# Editing a nanobody against an Endozoicomonas glutaredoxin

The starting design was a 113-residue nanobody (VHH) modelled against a glutaredoxin from Endozoicomonas, or possibly one domain of it.

Target: MFKLKTVMLFLLALFVYQKWDLINNYFNPPPDFSVQHGGKVILYSAEWCGYCKETRKLLEHQNIPFYEYDIEKSAEGFKQFKRLKGKGVPLVFIGGEVVRGYDPSQILRLANEH

Starting design: QVQLQESGGGLVQAGGSLRLSCAASGNDDDLIMLGWYRQAPGKEREFVAAIDYGGGADYADSVKGRFTISRDNAKNTVYLQMNSLKPEDTAVYYCASFMKKYWGQGTQVTVSS

This is the structural model for those sequences.
């Protein structure tokens, strides 16, 4: 019986299970539309969206360069939003990751890492 | 291809409450955002509230704290709970889809003094 090999395979399976989101993002990263905008953060928004205003204010206050699409006015913006599997606004593409909804702490974390 | 059907309008005294419903059907892309708009006589149609598929919501300043929008994604139905109604809230209320591409028929809300 290969007891050591069995234990090692079990530990590997536990590691994959615990880190699945990191592993999946590494092999299936979200599309990087920021290359069209000089690597800037991208904000997907709608005119009525108060949390989009708060997100914009955060990016401006922190001097984080960004490009903004209004997904109701921009066909390209809506296409990108769908490809990022957007379900609501704000949606922020930053540091190769997608921040969904109003999440200032995640935005600040990702901005500081990149 | 998108159908929006409003209900729940009526006559109410100032300070009262009404709940509007908008039953929606159609393409998922057109239903990713749904909103309420209103038009009073002699005025332009104005934004009241909107909600996205994820439950993110916002309101016009004139209704914040009094109106609550909510959404049941399983039923594709959006609700507008209107509390502390004022005569200034008298209007035809319309449900609208993403990009304001499709509109319901409207439901009359009348708030008497």
């Amino acid at each position: 019986m290969f007891k050591l090999k069995t234990v090692m395979l079990f530990l590997l399976a536990l590691f994959v299970y615990q880190k699945w989101d990191l592993i999946n993002n590494y092999f299936n990263p979200p599309p990087d539309f920021s290359v069209q905008h000089g690597g800037k953060v991208i904000l997907y928004s709608a005119e009525w969206c108060g949390y989009c205003k708060e997100t914009r204010k955060l990016l401006e206050h922190q001097n984080i360069p960004f490009y903004e699409y209004d997904i109701e006015k921009s066909a390209e913006g809506f296409k990108q939003f769908k490809r990022l599997k957007g379900k609501g606004v704000p949606l922020v593409f930053i540091g190769g990751e997608v921040v969904r909804g109003y999440d200032p702490s995640q935005i600040l974390r990702l901005a500081n890492e990149h | 291809q998108v159908q929006l059907q409003e209900s729940g309008g009526g006559l109410v005294q100032a300070g009262g409450s009404l709940r509007l419903s908008c039953a929606a059907s159609g393409n998922d892309d057109d239903l990713i955002m749904l909103g309420w708009y209103r038009q009073a006589p002699g005025k332009e149609r104005e934004f009241v509230a909107a909600i996205d598929y994820g439950g993110g919501a916002d309101y016009a300043d004139s209704v914040k704290g009094r109106f609550t929008i909510s959404r049941d994604n399983a039923k594709n139905t959006v609700y507008l709970q209107m509390n502390s109604l004022k005569p200034e809230d008298t209007a035809v209320y319309y449900c609208a889809s993403f990009m304001k591409k499709y509109w319901g028929q409207g439901t009359q809300v009348t708030v008497s003094s």

Numbering runs sequentially along each chain, not by an antibody scheme. Structures were computed rather than measured, as was every verdict on whether an edit strengthened, weakened or maintained binding.

The binder's Met33, Phe47, Ala50 and Asp58 gathered around the target's Trp48, while binder residues 52 to 54, in CDR2, lay along the target loop from Lys87 to Val89. In CDR1, Asp29 and Ile32 met the target helix carrying Phe78, Phe81 and Lys82. In CDR3, Phe98 and Met99 covered the target's Glu72.

All edits were made in the binder. Each design was built from and compared with the parent sequence, meaning the best one so far.

## Design 1: p.Ile32Val

Ile32 in CDR1 rested against the target's Phe81 and Lys87, and p.Ile32Val shortened it by one carbon. The edit was expected to reduce affinity. No reliable pose emerged, but valine may have been too short to reach the aromatic ring.

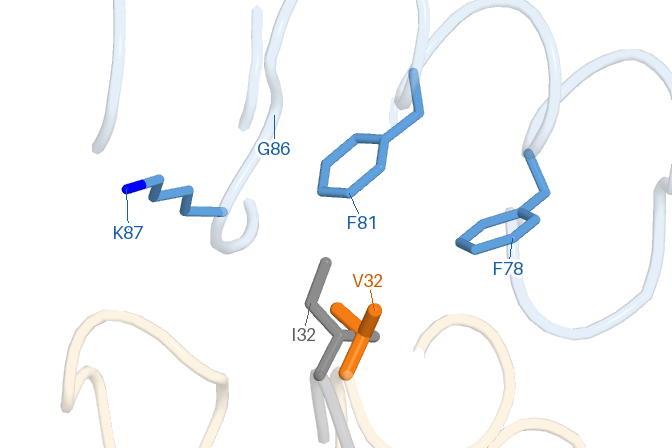
The p.Ile32Val site with target Phe78, Phe81 and Lys87, showing the old side chain in gray, the new one in orange and target residues in blue. Throughout, dashed lines are the polar contacts of just the one model drawn; some don't hold up in repeat predictions, and the text doesn't count them.

## Design 2: p.Ile51Phe

The edit p.Ile51Phe put an aromatic ring in CDR2, where isoleucine had only grazed the target's Trp48. By the model, this design was far less likely to bind, and its placement was uncertain. So marginal a contact could not explain the loss; the ring may have disturbed the nanobody's own packing.

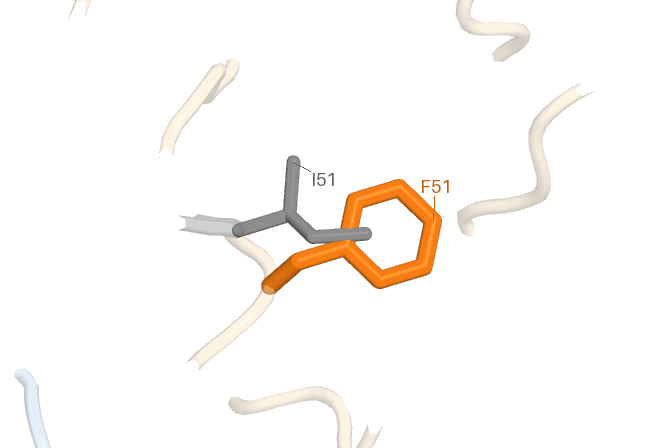
The p.Ile51Phe site, with no target residue near enough to draw.

## Design 3: p.Ala50Tyr

Ala50 in CDR2 lay against the target's Trp48 before p.Ala50Tyr replaced its methyl group with a phenolic side chain. Lower affinity was expected. The complex could not be modelled with confidence, and tyrosine probably intruded on the space the tryptophan needed.

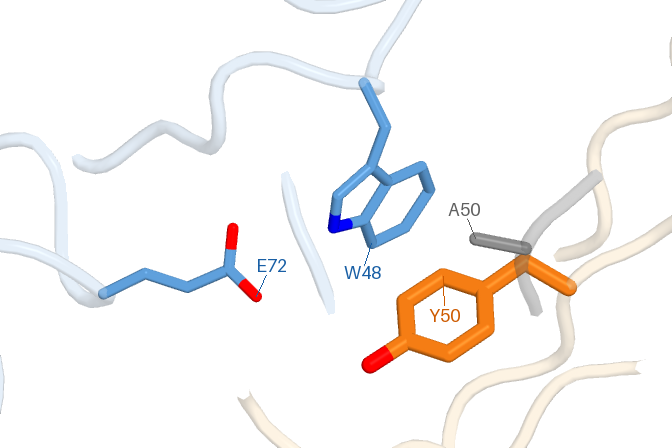
The p.Ala50Tyr site with target Trp48 and Glu72.

## Design 4: p.Asp29Tyr

With p.Asp29Tyr, CDR1 exchanged an aspartate that touched the target's Phe78 and formed a salt bridge with its Lys82. The model made this design less likely to bind and settled on no pose. A neutral ring could not keep the charge pairing, which was a plausible cause.

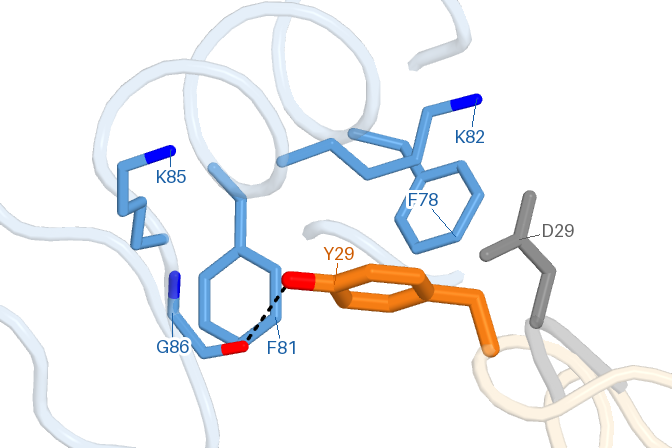
The p.Asp29Tyr site with target Phe78, Phe81 and Lys82.

## Design 5: p.Asp29Asn, p.Asp52Asn, p.Tyr53Ser

Here p.Asp29Asn neutralised the partner of target Lys82, and p.Asp52Asn altered a residue that touched target Gly88 and hydrogen-bonded to the Val89 backbone. Alongside them, p.Tyr53Ser trimmed a residue that lay on target Lys87 and paired with its backbone.

Together they were expected to reduce affinity sharply, and no dependable complex resulted. Removing negative charge near the target's lysines may have mattered, but the edits could not be separated.

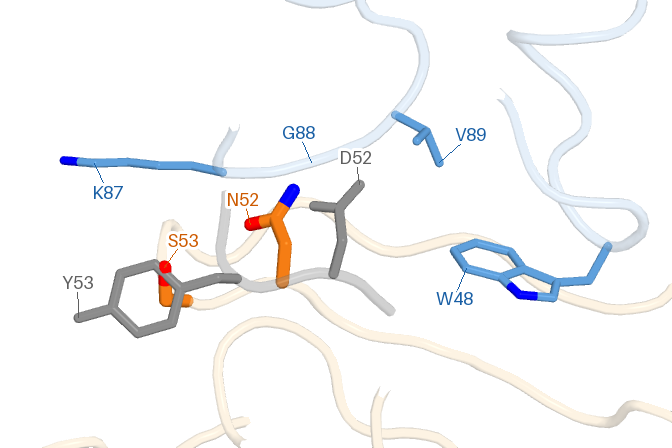
The p.Asp52Asn and p.Tyr53Ser sites with target Trp48, Lys87, Gly88 and Val89.

## Design 6: p.Ala50Trp, p.Ala57Ile, p.Phe98Arg

The CDR2 edits p.Ala50Trp and p.Ala57Ile enlarged residues that respectively pressed on and brushed the target's Trp48. In CDR3, p.Phe98Arg replaced a ring seated against target Ile71, Glu72 and Phe78.

Binding became much less likely, by the model, with no trustworthy pose. Crowding at Trp48 and a charge on a largely hydrophobic patch were both possible causes.

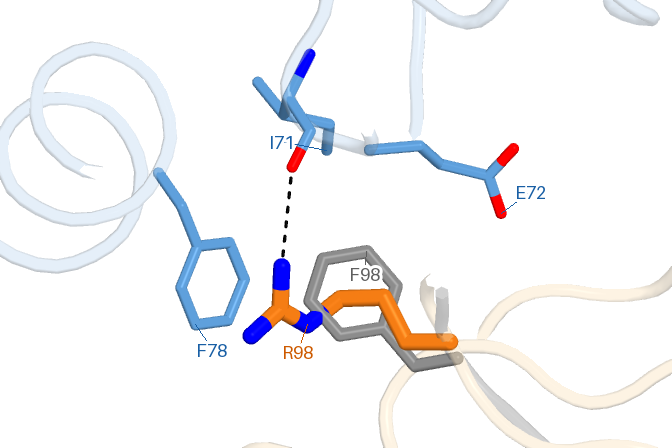
The p.Phe98Arg site with target Ile71, Glu72 and Phe78.

## Design 7: p.Met33Leu, p.Ala50Met, p.Tyr53Glu

Met33 in CDR1 reached the target's Ala46, Trp48, Ile71, Glu72 and Val89. Its branched replacement, p.Met33Leu, came with p.Ala50Met beside target Trp48 and p.Tyr53Glu beside target Lys87.

A large drop in affinity was expected, and the binding mode was unresolved. Leucine and the added methionine may have fitted poorly around the tryptophan, though no single edit could be blamed.

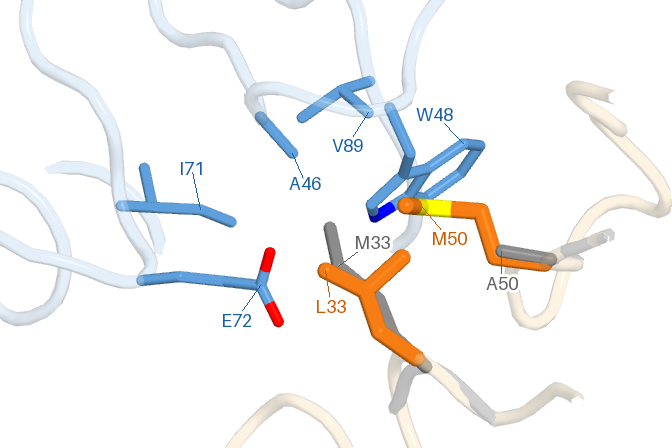
The p.Met33Leu and p.Ala50Met sites with target Ala46, Trp48, Ile71, Glu72 and Val89, the variant overlaid on the parent's pose.

## Design 8: p.Ala50Glu

On its own, p.Ala50Glu introduced an acid where alanine had met the target's Trp48. The model rated the design far less likely to bind and could not place it reliably. Glutamate probably added unwelcome bulk, along with a charge that would be costly to bury near target Glu72.

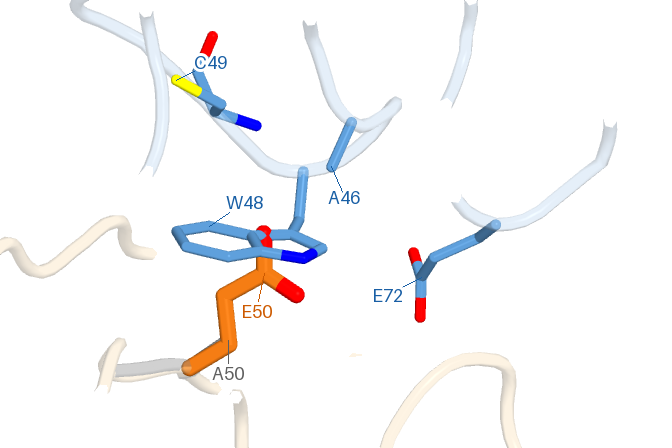
The p.Ala50Glu site with target Trp48 and Glu72, the variant overlaid on the parent's pose.

## Design 9: p.Met99Lys

Met99 in CDR3 leaned on the target's Glu72 and hydrogen-bonded to it through its own backbone. The edit p.Met99Lys was expected to enhance affinity greatly, and this design became the parent sequence.

Lysine still lay against Glu72, but without the hydrogen bond or a salt bridge. Elsewhere, binder Asp29 gained packing against target Lys82, and binder Asp52 against target Trp48. The binder's Ile32 lost target Phe81, and its Asp58 lost target Cys49. These shifts did not clearly explain the gain, though a positive charge near the glutamate probably helped.

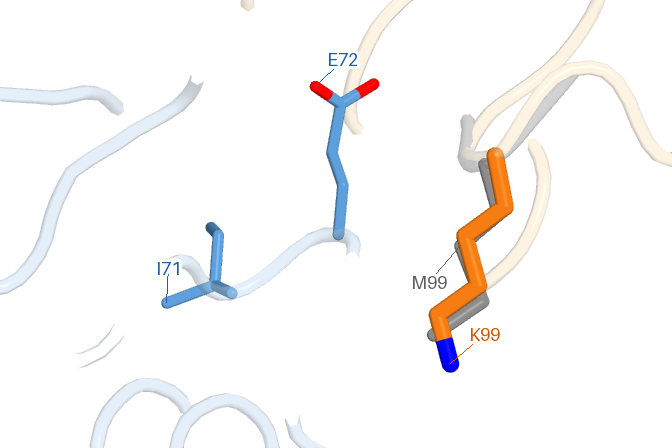
The p.Met99Lys site with target Ile71 and Glu72.

## Design 10: p.Met33Ile

The edit p.Met33Ile changed the flexible side chain that spanned the target's Ala46, Trp48, Ile71, Glu72 and Val89. It was expected to reduce affinity. Isoleucine kept only Trp48, suggesting that a shorter, branched chain could not reach across the pocket as methionine had.

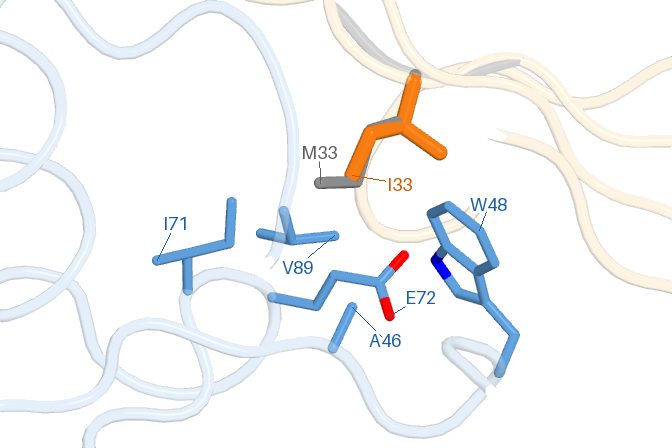
The p.Met33Ile site with target Ala46, Trp48, Ile71, Glu72 and Val89.

## Design 11: p.Asp58Tyr

Asp58 in CDR2 touched the target's Trp48 and hydrogen-bonded to the backbone of its Gly50. After p.Asp58Tyr, the design was much less likely to bind, by the model, and had no credible pose. A compact carboxylate suits an exposed backbone amide, and tyrosine probably could not reproduce that geometry.

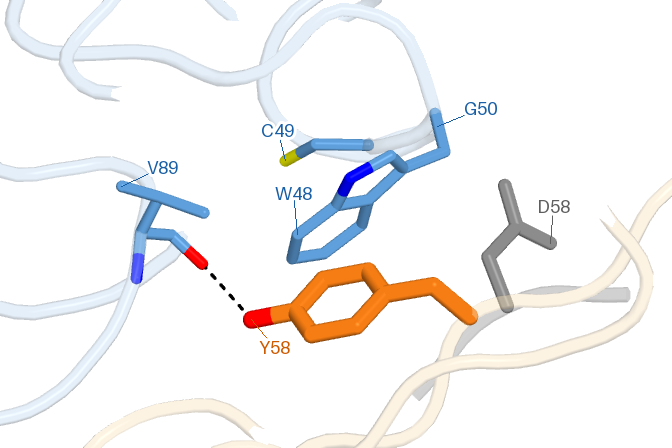
The p.Asp58Tyr site with target Trp48, Cys49 and Gly50.

## Design 12: p.Asp52Leu

With p.Asp52Leu, a nonpolar side chain replaced the aspartate that sat against target Trp48 and Gly88 and hydrogen-bonded to the Val89 backbone. Affinity was expected to fall steeply. The pose was uncertain, but leucine's side chain cannot hydrogen-bond and may have left that backbone without a partner.

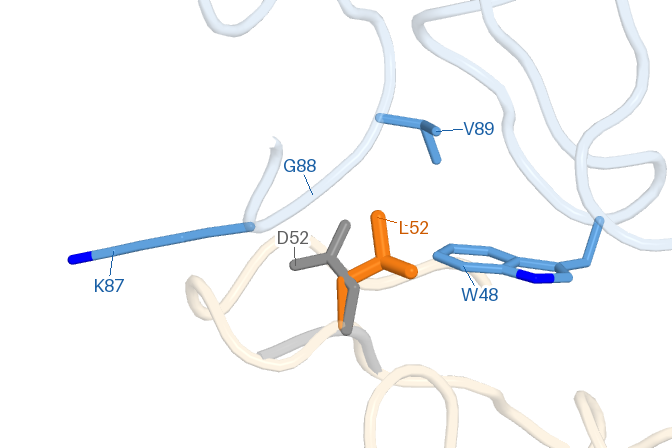
The p.Asp52Leu site with target Trp48, Gly88 and Val89, the variant overlaid on the parent's pose.

## Design 13: p.Gly56Leu, p.Asp58Arg, p.Phe98Trp

The edit p.Gly56Leu added a side chain at the fringe of target Trp48, and p.Asp58Arg reversed the charge facing the target's Gly50 backbone. In addition, p.Phe98Trp enlarged the ring on target Ile71, Glu72 and Phe78.

The combination was far less likely to bind, by the model, and yielded no convincing complex. Losing Asp58 may have sufficed, given design 11, so the other edits could not be judged.

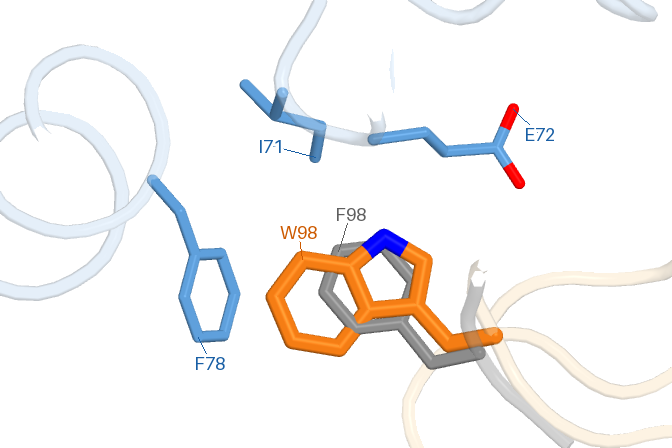
The p.Phe98Trp site with target Ile71, Glu72 and Phe78, the variant overlaid on the parent's pose.

## Design 14: p.Lys100Arg

Lys100 in CDR3 had no persistent contact with the target, and p.Lys100Arg preserved its charge. Enhanced affinity was expected, so the edit joined p.Met99Lys in the parent sequence. Arginine formed a salt bridge with the target's Glu72, probably because its longer reach and broad guanidinium group engaged the carboxylate more readily.

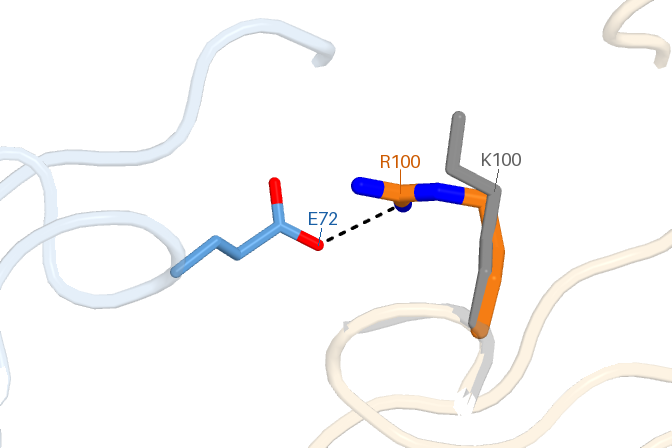
The p.Lys100Arg site with target Glu72.

## Design 15: p.Gly56Asn

The edit p.Gly56Asn gave a polar side chain to a CDR2 glycine that only skimmed the target's Trp48. It was expected to reduce affinity substantially. Yet asparagine hydrogen-bonded to the target's Val89 backbone, and binder Ile32 regained target Phe81. The contacts therefore left the result unexplained; the loop may have needed glycine's backbone freedom.

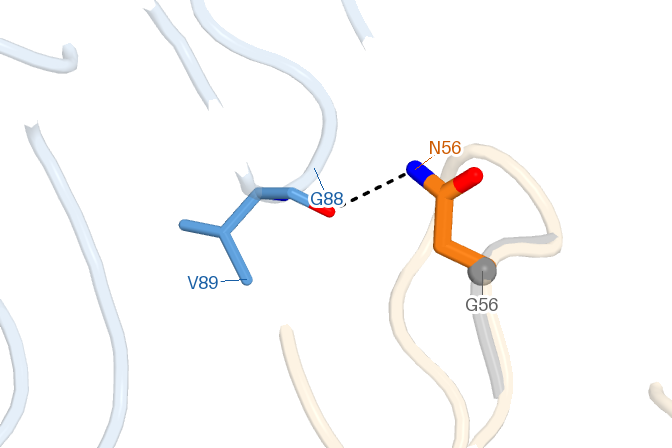
The p.Gly56Asn site with target Gly88 and Val89.

## Design 16: p.Asp52Gln

Asp52, which met target Trp48, Gly88 and the Val89 backbone, became longer and neutral through p.Asp52Gln. By the model, binding was much less likely.

Glutamine kept those contacts and also packed against Val89, while binder Asp58 regained target Cys49. However, binder Met33 lost target Ala46, and binder Tyr53 lost its backbone hydrogen bond to target Lys87. The extra length may have nudged CDR2 out of position, and the missing charge may also have counted.

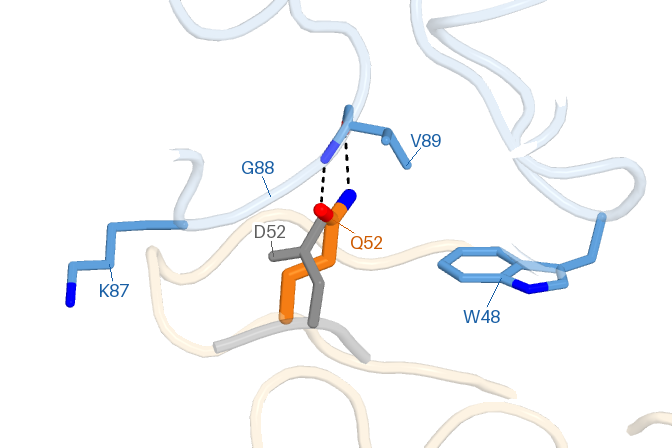
The p.Asp52Gln site with target Trp48, Lys87, Gly88 and Val89.

## Design 17: p.Ala50Met

This time p.Ala50Met was made alone, lengthening the side chain against the target's Trp48. A large reduction in affinity was expected, and no firm pose was found. Aromatic, acidic and flexible nonpolar replacements had now all fared worse, pointing to lack of room as the shared problem.

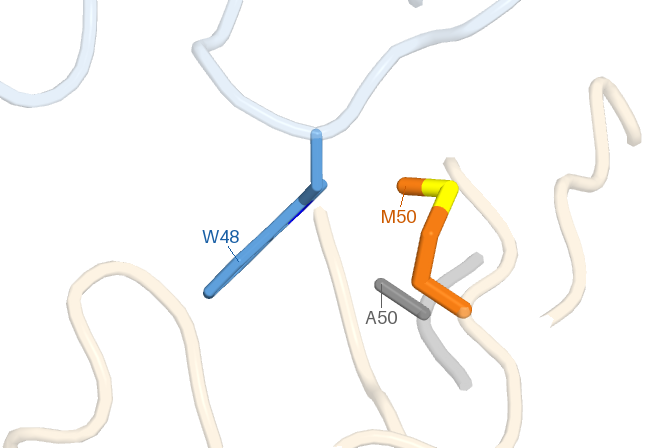
The p.Ala50Met site with target Trp48.

## Design 18: p.Leu34Met, p.Tyr53Arg, p.Gly56Asn

The CDR1 edit p.Leu34Met changed a residue with no lasting target contact. It accompanied p.Tyr53Arg, at the position paired with target Lys87, and p.Gly56Asn, at the edge of target Trp48. The model found this design far less likely to bind.

Neither Met34 nor Arg53 held a steady contact, and Asn56 now brushed the target's Ala75, suggesting a displaced binder. Since p.Gly56Asn had been unfavorable alone, it was a plausible contributor.

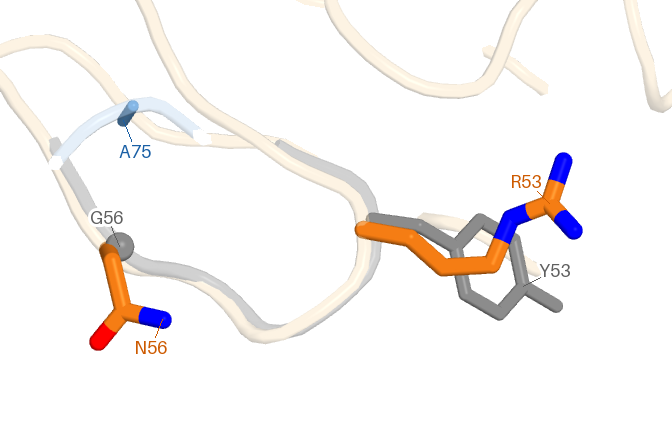
The p.Tyr53Arg and p.Gly56Asn sites with target Ala75, the parent binder overlaid on the new pose.

## Design 19: p.Ile32Leu, p.Ile51Thr, p.Tyr53Arg

In the parent sequence, Ile32 touched the target's Phe78 and Lys87, Ile51 grazed its Trp48, and Tyr53 lay on Lys87 with their backbones hydrogen-bonded. Together, p.Ile32Leu, p.Ile51Thr and p.Tyr53Arg were expected to enhance affinity, and all were kept.

Leu32 added contact with target Phe81, Thr51 remained peripheral, and Arg53 preserved both the packing and the backbone bond to Lys87. Fuller coverage of the target's helix may have helped, but no edit was tested alone.

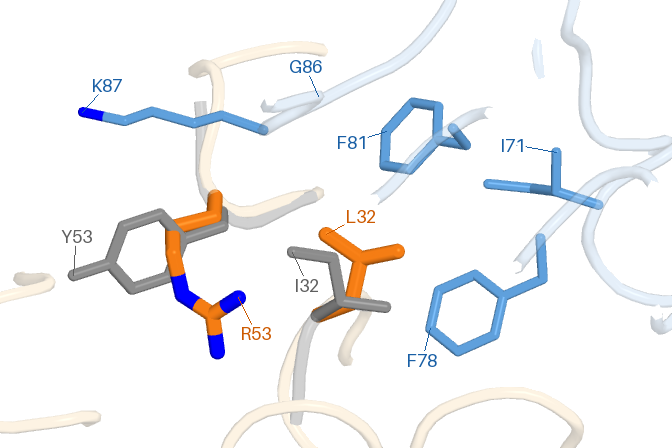
The p.Ile32Leu and p.Tyr53Arg sites with target Phe78, Phe81 and Lys87.

## The resulting nanobody

Design 19 was the best overall, carrying p.Ile32Leu, p.Ile51Thr, p.Tyr53Arg, p.Met99Lys and p.Lys100Arg. Its interface was predicted with confidence, and by the model it was far more likely to bind than the starting design.

Final sequence: QVQLQESGGGLVQAGGSLRLSCAASGNDDDLLMLGWYRQAPGKEREFVAATDRGGGADYADSVKGRFTISRDNAKNTVYLQMNSLKPEDTAVYYCASFKRKYWGQGTQVTVSS

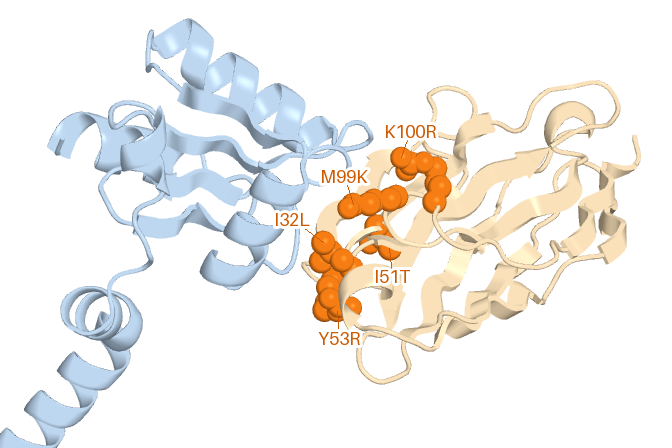
The whole final complex, with the target in pale blue, the binder in pale orange and side chains differing from the start as orange spheres.

## What the predictions favored against this target

The clearest gains came from positive charge near the target's Glu72, supplied by binder Lys99 and Arg100. Around target Trp48, the predictions favored a small alanine at binder position 50 and an unbranched methionine at 33, with framework Phe47 alongside. Binder Phe98 and Leu32 covered the hydrophobic surface of target Ile71, Phe78 and Phe81, although neither was shown in isolation to be the best choice.

Aspartates were favored at binder positions 52 and 58, facing the backbone of target Val89 and Gly50, and at 29, opposite target Lys82. Binder positions 53 and 54 bonded to target Lys87 through their backbones, and position 53 accommodated either tyrosine or arginine.

The predictions argued against replacing those aspartates, adding bulk at binder positions 50 and 51, or using valine at 32 or isoleucine at 33. They also favored leaving binder Gly56 alone, even where a side chain offered a new hydrogen bond.